# Minibinder variants against an HPt domain-containing protein from Methylobacterium

Target sequence: MRPVYDPGTLTELEGIFGRPRLMDLLDRLRTEIAQRLRAPASDRATLGHDAHTLLSVSGSLGFNELSGRCAEMERACLQGADLTRPLAAAQAAATNAIAAIEILRDRR

Starting binder sequence: LEKLNKKEFHDADWELLIELMQVKELAKTGLYTTEELVEQYDERVEEKKKIVAVDEDYLEVIKKFKKIFKRLV

Here is the predicted structure of the unmutated complex.
Amino acid sequence: MRPVYDPGTLTELEGIFGRPRLMDLLDRLRTEIAQRLRAPASDRATLGHDAHTLLSVSGSLGFNELSGRCAEMERACLQGADLTRPLAAAQAAATNAIAAIEILRDRR
Amino acid sequence: LEKLNKKEFHDADWELLIELMQVKELAKTGLYTTEELVEQYDERVEEKKKIVAVDEDYLEVIKKFKKIFKRLV
């Protein structure tokens, strides 16, 4: 089982951006998830592009499972494959990521 | 010319995360040395500087990011 996020990655990014800016980036990830995965585009080209954006940012923030599921979704879009499983998997990973982001934002 | 406002800083940070992942994807291929990956990152950062106005505060962010880049790759 993989963790929802890599704490080491977020620690390094906090050193670069500072905590307030890092939290803003995590908030934007939540917003992008809501806009692009919870209300997915019907057009495969758009959905594939959205999947690529999400895999990139989530991966850089250390949300490796979400990133991998978005990569699978992008691949299915490009190949014309069935989207049902990849989309559901990405949505499930995103639910976990959102919950983790809420906890991270609620610091002591 | 123009200092970045808070939204522009945030957008630049977001784009930097996307650029990092592009280099990480190249690293996964196994086709590039660490030095070549650093060069790929530098090229992407240089293109970003041409688009985003020169801002001393954001250039400091880029320097910090580049400094630890080898550990992330």

All structures and binding outcomes described here were predicted by computer, not measured.

## Step 1: Arg71His

Binder Arg71, in helix 3, formed a salt bridge with target Glu12. With histidine in its place, the variant came out behind the starting design in the prediction. It could not be placed reliably on the target, but a shorter, mostly neutral side chain probably gave up the charge pairing.

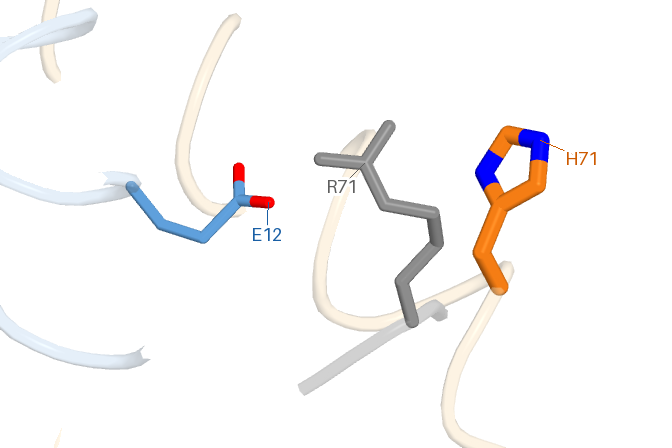
Arg71His near target Glu12, overlaid on the earlier design's pose, with the old side chain gray, the new one orange and the target blue. Each close-up shows one of several predicted models, with close polar atoms joined by dashes; a bond that most other predictions lack is treated as absent in the text.

## Step 2: Asp13Glu + Val61Thr

Asp13, in binder helix 1, lay against target Phe17 and Leu25 and paired with target Arg21, while Val61, in helix 3, touched the same Phe17. The prediction put the double mutant behind the start, with an uncertain binding mode. Either the longer acid or the added hydroxyl may have fitted poorly beside the aromatic ring.

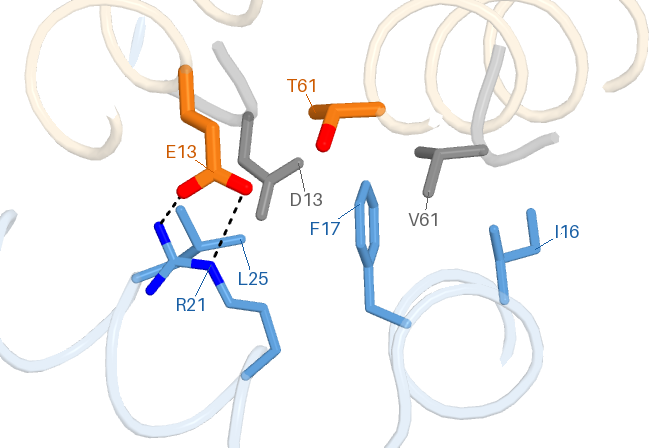
Asp13Glu + Val61Thr with target Ile16, Phe17, Arg21 and Leu25.

## Step 3: Phe9Asp + Asp11Leu

In binder helix 1, Phe9 rested on target Arg21 and Asp11 made a salt bridge to target Arg28. This pair of mutations came out far behind the start. No dependable complex emerged, so the loss of the charge facing Arg28 was only one possible cause.

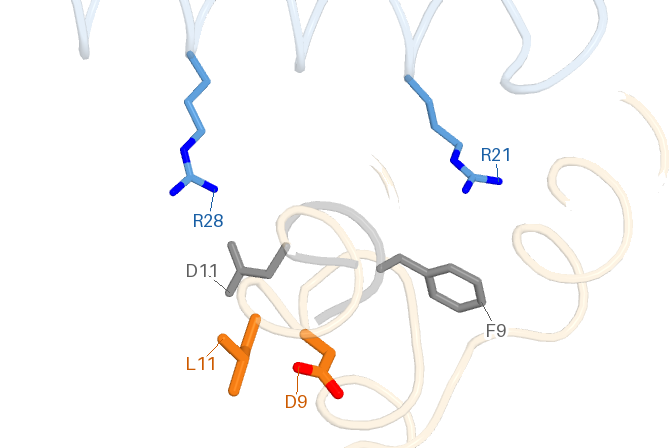
Phe9Asp + Asp11Leu overlaid on the earlier pose, beside target Arg21 and Arg28.

## Step 4: Trp14Leu + Met21Tyr

Binder Trp14 spread from helix 1 across target Leu25, Arg28, Leu29, Glu32 and Val57. Two turns along, Met21 met target Leu55, Ser56 and Gly59, and its backbone hydrogen-bonded to target Ser60. The variant fell behind the start in the prediction. Its placement was unclear, though leucine could hardly have covered as much surface as tryptophan, and a rigid tyrosine may have been awkward to fit.

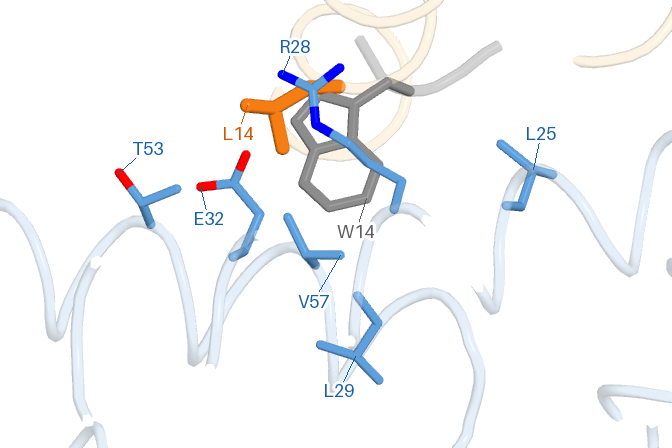
Trp14Leu among target Leu25, Arg28, Leu29, Glu32, Thr53 and Val57.

## Step 5: Tyr58Ile

Tyr58, in binder helix 3, only grazed target Arg21. Isoleucine here finished far behind in the prediction, leaving the start as the running best. The modelled complex was unreliable, and so slight an original contact did not explain the drop.

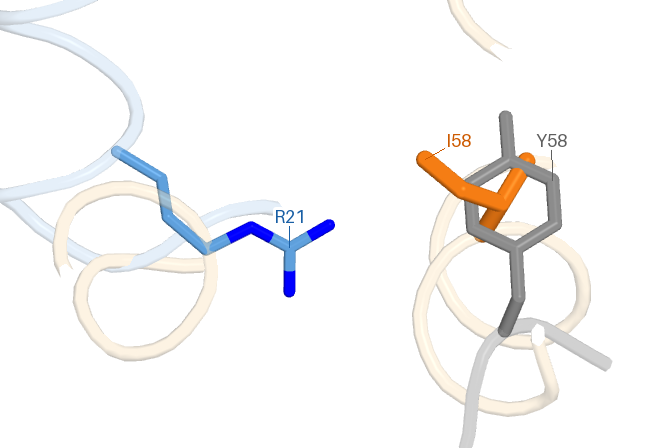
Tyr58Ile overlaid on the earlier pose, near target Arg21.

## Step 6: Phe9Gln + Met21Gly

These mutations replaced the binder ring lying on target Arg21 and removed the side chain covering target Leu55, Ser56 and Gly59. The variant came out far ahead in the prediction and became the running best, carrying both forward.

Gln9 scarcely reached Arg21, and Gly21 kept the backbone hydrogen bond to target Ser60. Binder Leu17, Glu25 and Phe65 gained contacts with target Val57, Leu55 and Leu13, respectively, while binder Leu17 and Ile18 left target Phe17 and Ser56. Removing methionine may have let helix 1 settle differently, but neither mutation could be credited alone.

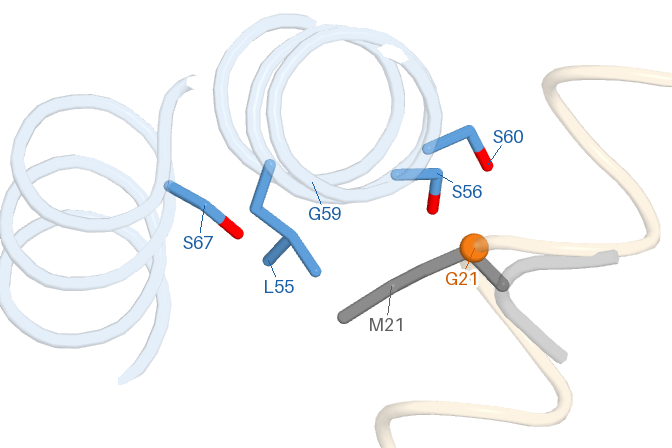
Met21Gly facing target Leu55, Ser56, Gly59 and Ser60.

## Step 7: Asp13Pro + Phe65Val

Binder Asp13 held the salt bridge to target Arg21, and Phe65, in helix 3, sat against target Leu13, Ile16 and Phe17. Changing both left the design far behind the running best. Pro13 touched the same neighbours without the charge pairing, Val65 reached only Ile16, and binder His10 lost target Leu25 and Arg28. Proline may also have distorted helix 1, compounding the thinner hydrophobic packing.

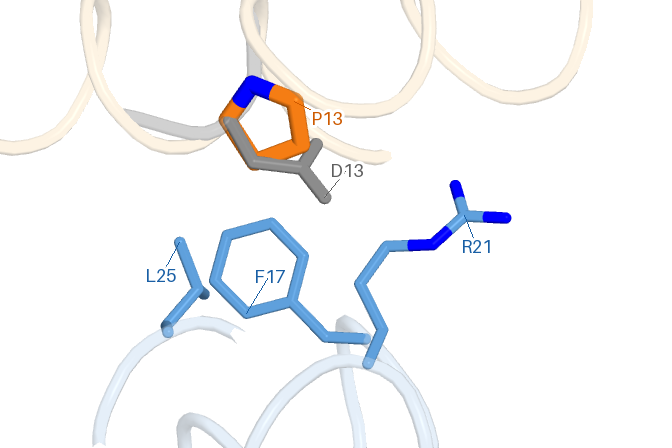
Asp13Pro beside target Phe17, Arg21 and Leu25.

## Step 8: Gly21Gln + Glu25Phe

In binder helix 1, Gly21 bonded through its backbone to target Ser60, and Glu25 leaned on target Leu55. The prediction placed this variant far behind the running best. Gln21 kept the bond and touched target Ser56, but Phe25 found no stable partner, and binder Lys24 lost its hydrogen bond to the backbone of target Gly59. This stretch of the helix appeared to have loosened its hold.

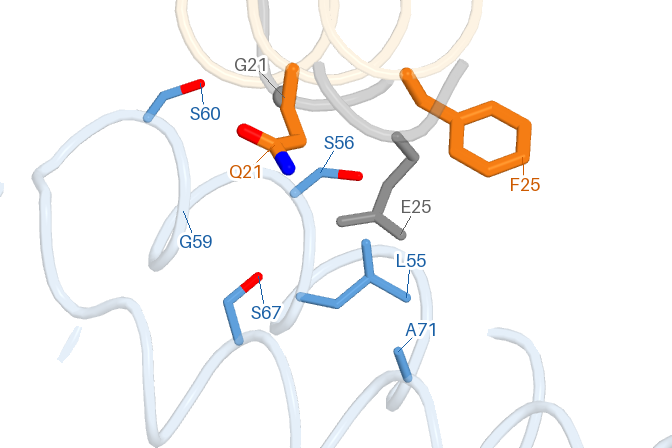
Gly21Gln + Glu25Phe with target Leu55, Ser56, Gly59 and Ser60.

## Step 9: Asp13Ile + Trp14His

Binder Asp13 and Trp14 both touched target Leu25, the first also pairing with target Arg21 and the second stretching to target Val57. Their joint replacement came out far behind the running best. No trustworthy arrangement was obtained, and losing a salt bridge and a broad ring side by side was a plausible reason.

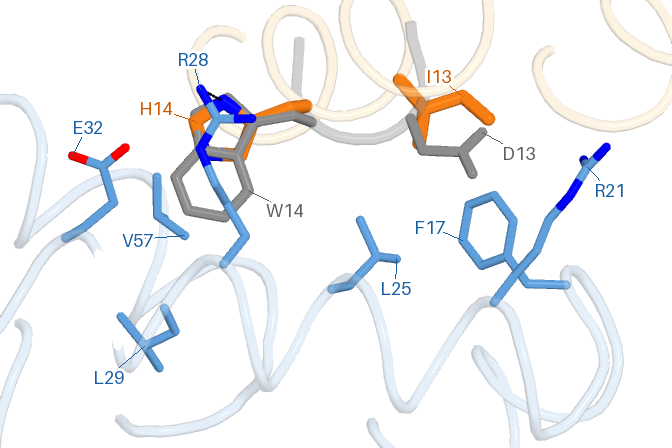
Asp13Ile + Trp14His with target Phe17, Arg21, Leu25, Arg28 and Val57.

## Step 10: Trp14Gln + Arg71Tyr

Binder Trp14 covered the patch around target Leu25 and Leu29, while binder Arg71 paired with target Glu12. In the prediction, the variant landed behind the running best. Gln14 retained only target Arg28 and Val57, Tyr71 made no lasting contact, and binder Leu17 slipped off Val57. Both the reduced cover of the leucines and the missing salt bridge probably contributed.

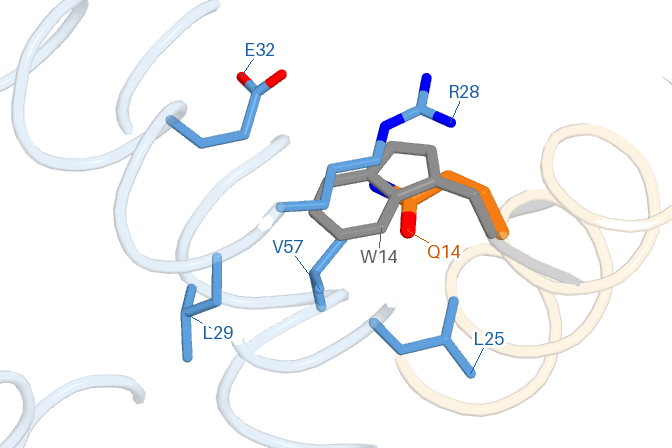
Trp14Gln among target Leu25, Arg28, Leu29, Glu32 and Val57.

## Step 11: Tyr58Ile

Binder Tyr58, still only brushing target Arg21, was again changed to isoleucine, now alongside Gln9 and Gly21. The mutation came out far ahead in the prediction and joined the running best.

Ile58 remained at the fringe of Arg21, but binder Gln9 now lay against that arginine. Binder His10 gained a hydrogen bond to target Arg28, binder Ile18 reached target Thr53, and binder Leu17 lost target Leu13. The effect was probably indirect, perhaps through the packing of the binder's own helices. The contrast with step 5 showed that the same mutation could have opposite effects in different backgrounds.

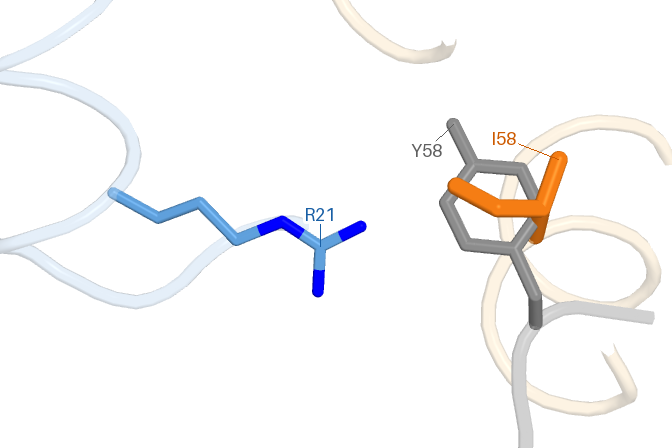
Tyr58Ile next to target Arg21.

## Step 12: Lys24Phe + Val73Asn

Binder Lys24, in helix 1, hydrogen-bonded to the backbone of target Gly59, whereas Val73, at the binder's end, had no consistent target contact. The variant came out about level with the running best and was not kept. Phe24 rested on target Ser60, Asn73 stayed uninvolved, and binder Ile18 lost target Val57. The ring's packing may have offset the lost bond.

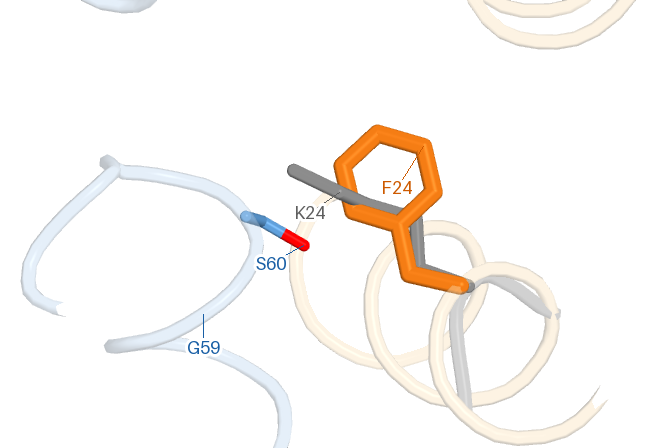
Lys24Phe beside target Gly59 and Ser60.

## Step 13: Asp13Asn + Glu25Asp

Binder Asp13 paired with target Arg21, and binder Glu25 touched target Leu55. These mutations put the design far behind in the prediction. Asn13 still met target Phe17 and Leu25, and Asp25 still met Leu55, but the salt bridge was gone. Binder Gln9 also left Arg21, and binder Gln22 lost a hydrogen bond to target His52. Since asparagine nearly matches aspartate in shape, the missing charge was a likely cause, although shortening residue 25 could have mattered too.

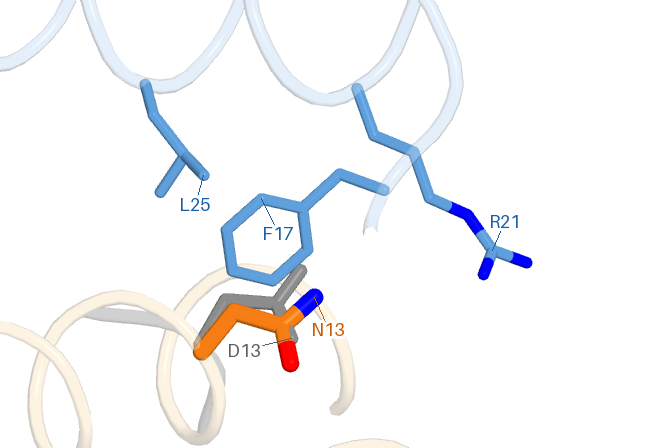
Asp13Asn with target Phe17, Arg21 and Leu25.

## Step 14: Asp13Leu + Glu25Tyr

The same binder acids, facing target Arg21 and Leu55, were exchanged for more hydrophobic residues. The result came out far behind the running best. Leu13 and Tyr25 preserved the packing at their positions and binder Gln9 hydrogen-bonded to Arg21, but the salt bridge and binder Gln22's bond to target His52 again disappeared. Hydrophobic contact apparently could not replace these polar links.

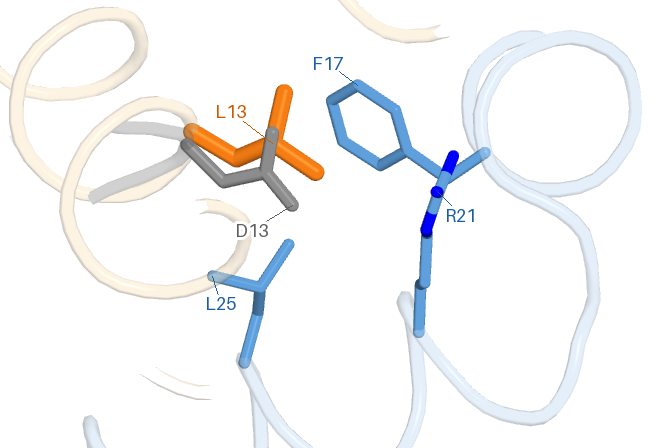
Asp13Leu against target Phe17, Arg21 and Leu25.

## Step 15: Gly21Gln

Binder Gly21 offered only its backbone hydrogen bond to target Ser60. Glutamine finished roughly even with the running best in the prediction, so glycine stayed. Gln21 added contacts with target Ser56 and Gly59 and a bond to the Ser60 backbone. Among other shifts, binder His10 lost its bond to target Arg28 and binder Leu17 left target Val57, so gains and losses may have cancelled. This pointed toward Glu25Phe as the problem in step 8, though the background differed.

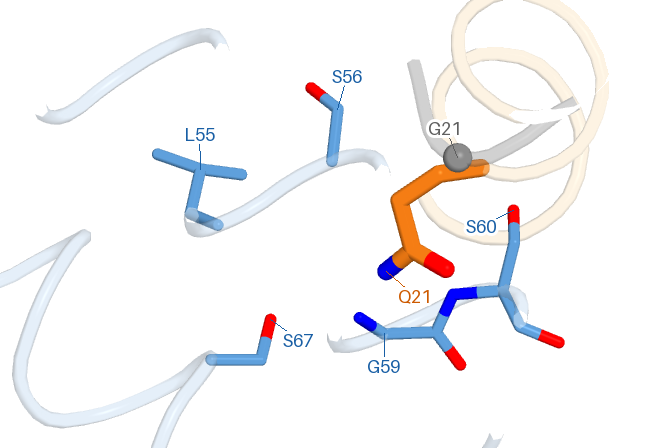
Gly21Gln facing target Leu55, Ser56, Gly59 and Ser60.

## Step 16: Val61Tyr

Binder Val61 nestled against target Ile16 and Phe17. With tyrosine there, the design dropped far behind in the prediction. Tyr61 touched the same residues, but binder Asp57 lost its salt bridge to target Arg21, and binder Ile18 lost target Val57. The large ring probably disturbed the surrounding fit.

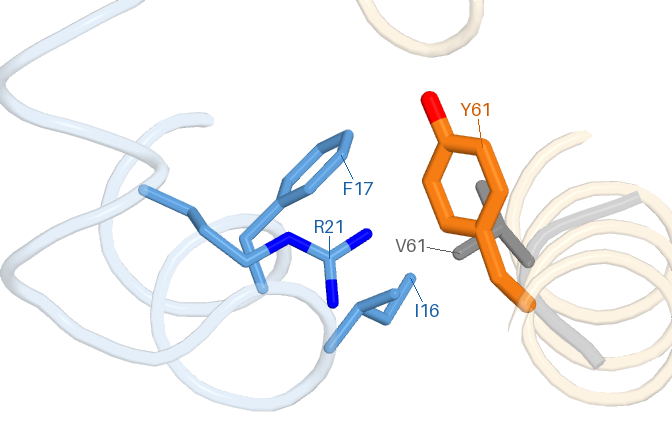
Val61Tyr beside target Ile16, Phe17 and Arg21.

## Step 17: Lys64Glu

Lys64, in binder helix 3, lay along target Ile16. Reversing its charge left the prediction about unchanged, and the mutation was not carried forward. Glu64 still touched Ile16, although binder Ile68 no longer did. The contact at position 64 seemed to depend on the side chain's carbon stem more than its charge.

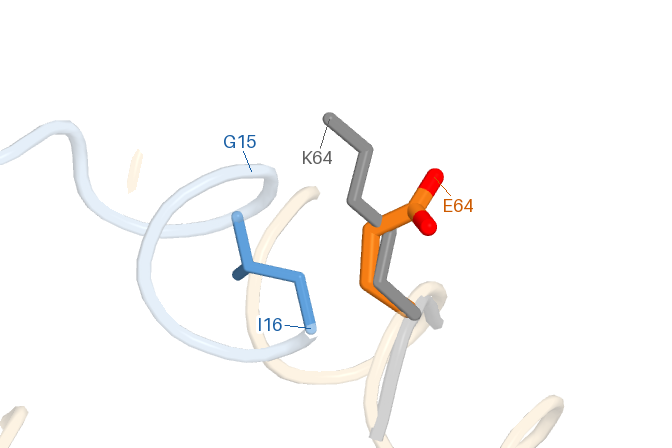
Lys64Glu near target Gly15 and Ile16.

## Step 18: Trp14Val + Leu17Ser

Binder Trp14 and Leu17, a turn apart in helix 1, shared target Leu25 and Val57, and Leu17 also met target Ser60 and Leu61. This variant came out far behind the running best. Its position on the target was unresolved, plausibly because shrinking both side chains stripped away much of the interface's hydrophobic centre.

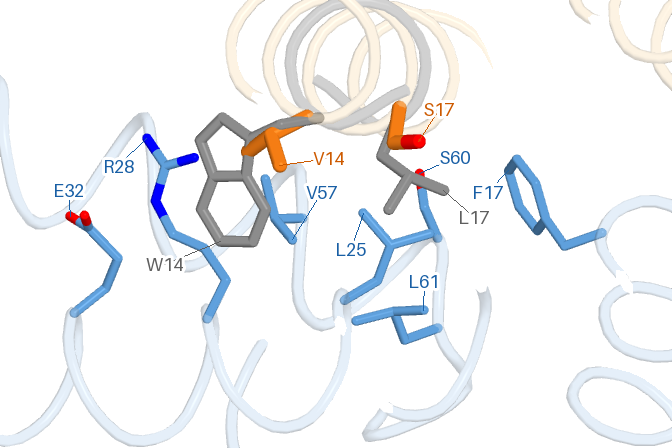
Trp14Val + Leu17Ser overlaid on the earlier pose, with target Leu25, Arg28, Val57, Ser60 and Leu61.

## Step 19: Glu2Arg + Gln22Glu

Binder Glu2, in a loop, had no persistent target contact, while Gln22, in helix 1, hydrogen-bonded to target His52. The pair came out ahead in the prediction and was kept in the running best.

Arg2 stayed clear of the interface. Glu22 lay against His52 and hydrogen-bonded to both it and target Ser56. Binder Lys24 gained a bond to target Asn64 and binder Leu17 regained target Phe17, while binder Ile18 left target Thr53 and Val57. A carboxylate accepting bonds from histidine and serine was a plausible source of the gain, but an effect of Arg2 was not excluded.

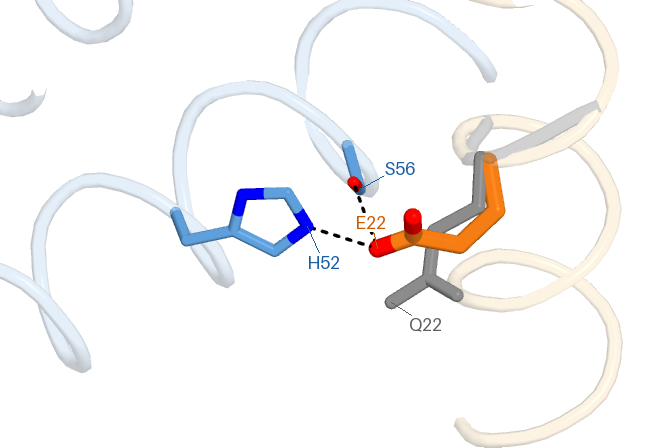
Gln22Glu with target His52 and Ser56.

## Glu2Arg + Phe9Gln + Met21Gly + Gln22Glu + Tyr58Ile

The design from step 19 was the best overall and came out far ahead of the start, with a confidently predicted interface.

Final binder sequence: LRKLNKKEQHDADWELLIELGEVKELAKTGLYTTEELVEQYDERVEEKKKIVAVDEDILEVIKKFKKIFKRLV

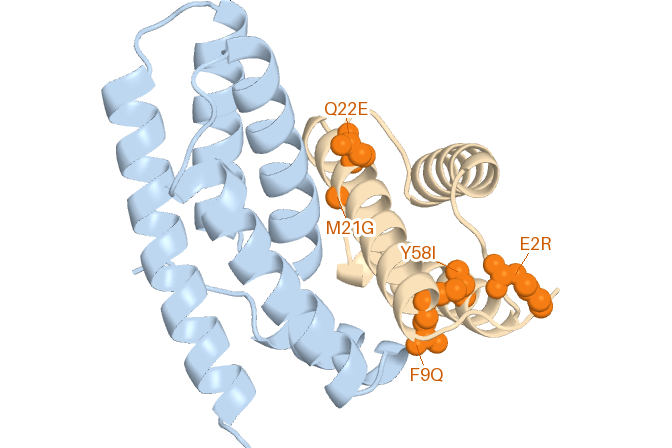
The final complex, with the target pale blue, the binder pale orange and side chains that differ from the start as orange spheres.

## What the predictions favored

The predictions favored a hydrophobic centre on binder helix 1, with a broad aromatic at position 14 over target Leu25, Leu29 and Val57, and leucine at 17 beside it. In helix 3, a compact Val61 and an aromatic Phe65 covered target Ile16 and Phe17. Binder position 64 accepted either charge.

Around that centre, they favored complementary charges: binder Asp13 and Asp57 at target Arg21, binder Asp11 at target Arg28, and binder Arg71 at target Glu12. Every variant that replaced Asp13 or Trp14 fell behind, although each carried a second mutation.

Further along helix 1, glycine or glutamine suited position 21, whose backbone bonded to target Ser60. The best design also had Glu22 facing target His52 and Ser56, Lys24 reaching target Gly59 and Asn64, and Glu25 on target Leu55. Binder Ile58 helped only once Gln9 and Gly21 were present.

For predicted binding, the binder changes to avoid were tyrosine at 61 and histidine at 71 and, on the evidence of paired mutations, smaller side chains at 14, 17 or 65, loss of aspartate at 11 or 13, and an aromatic ring at 25.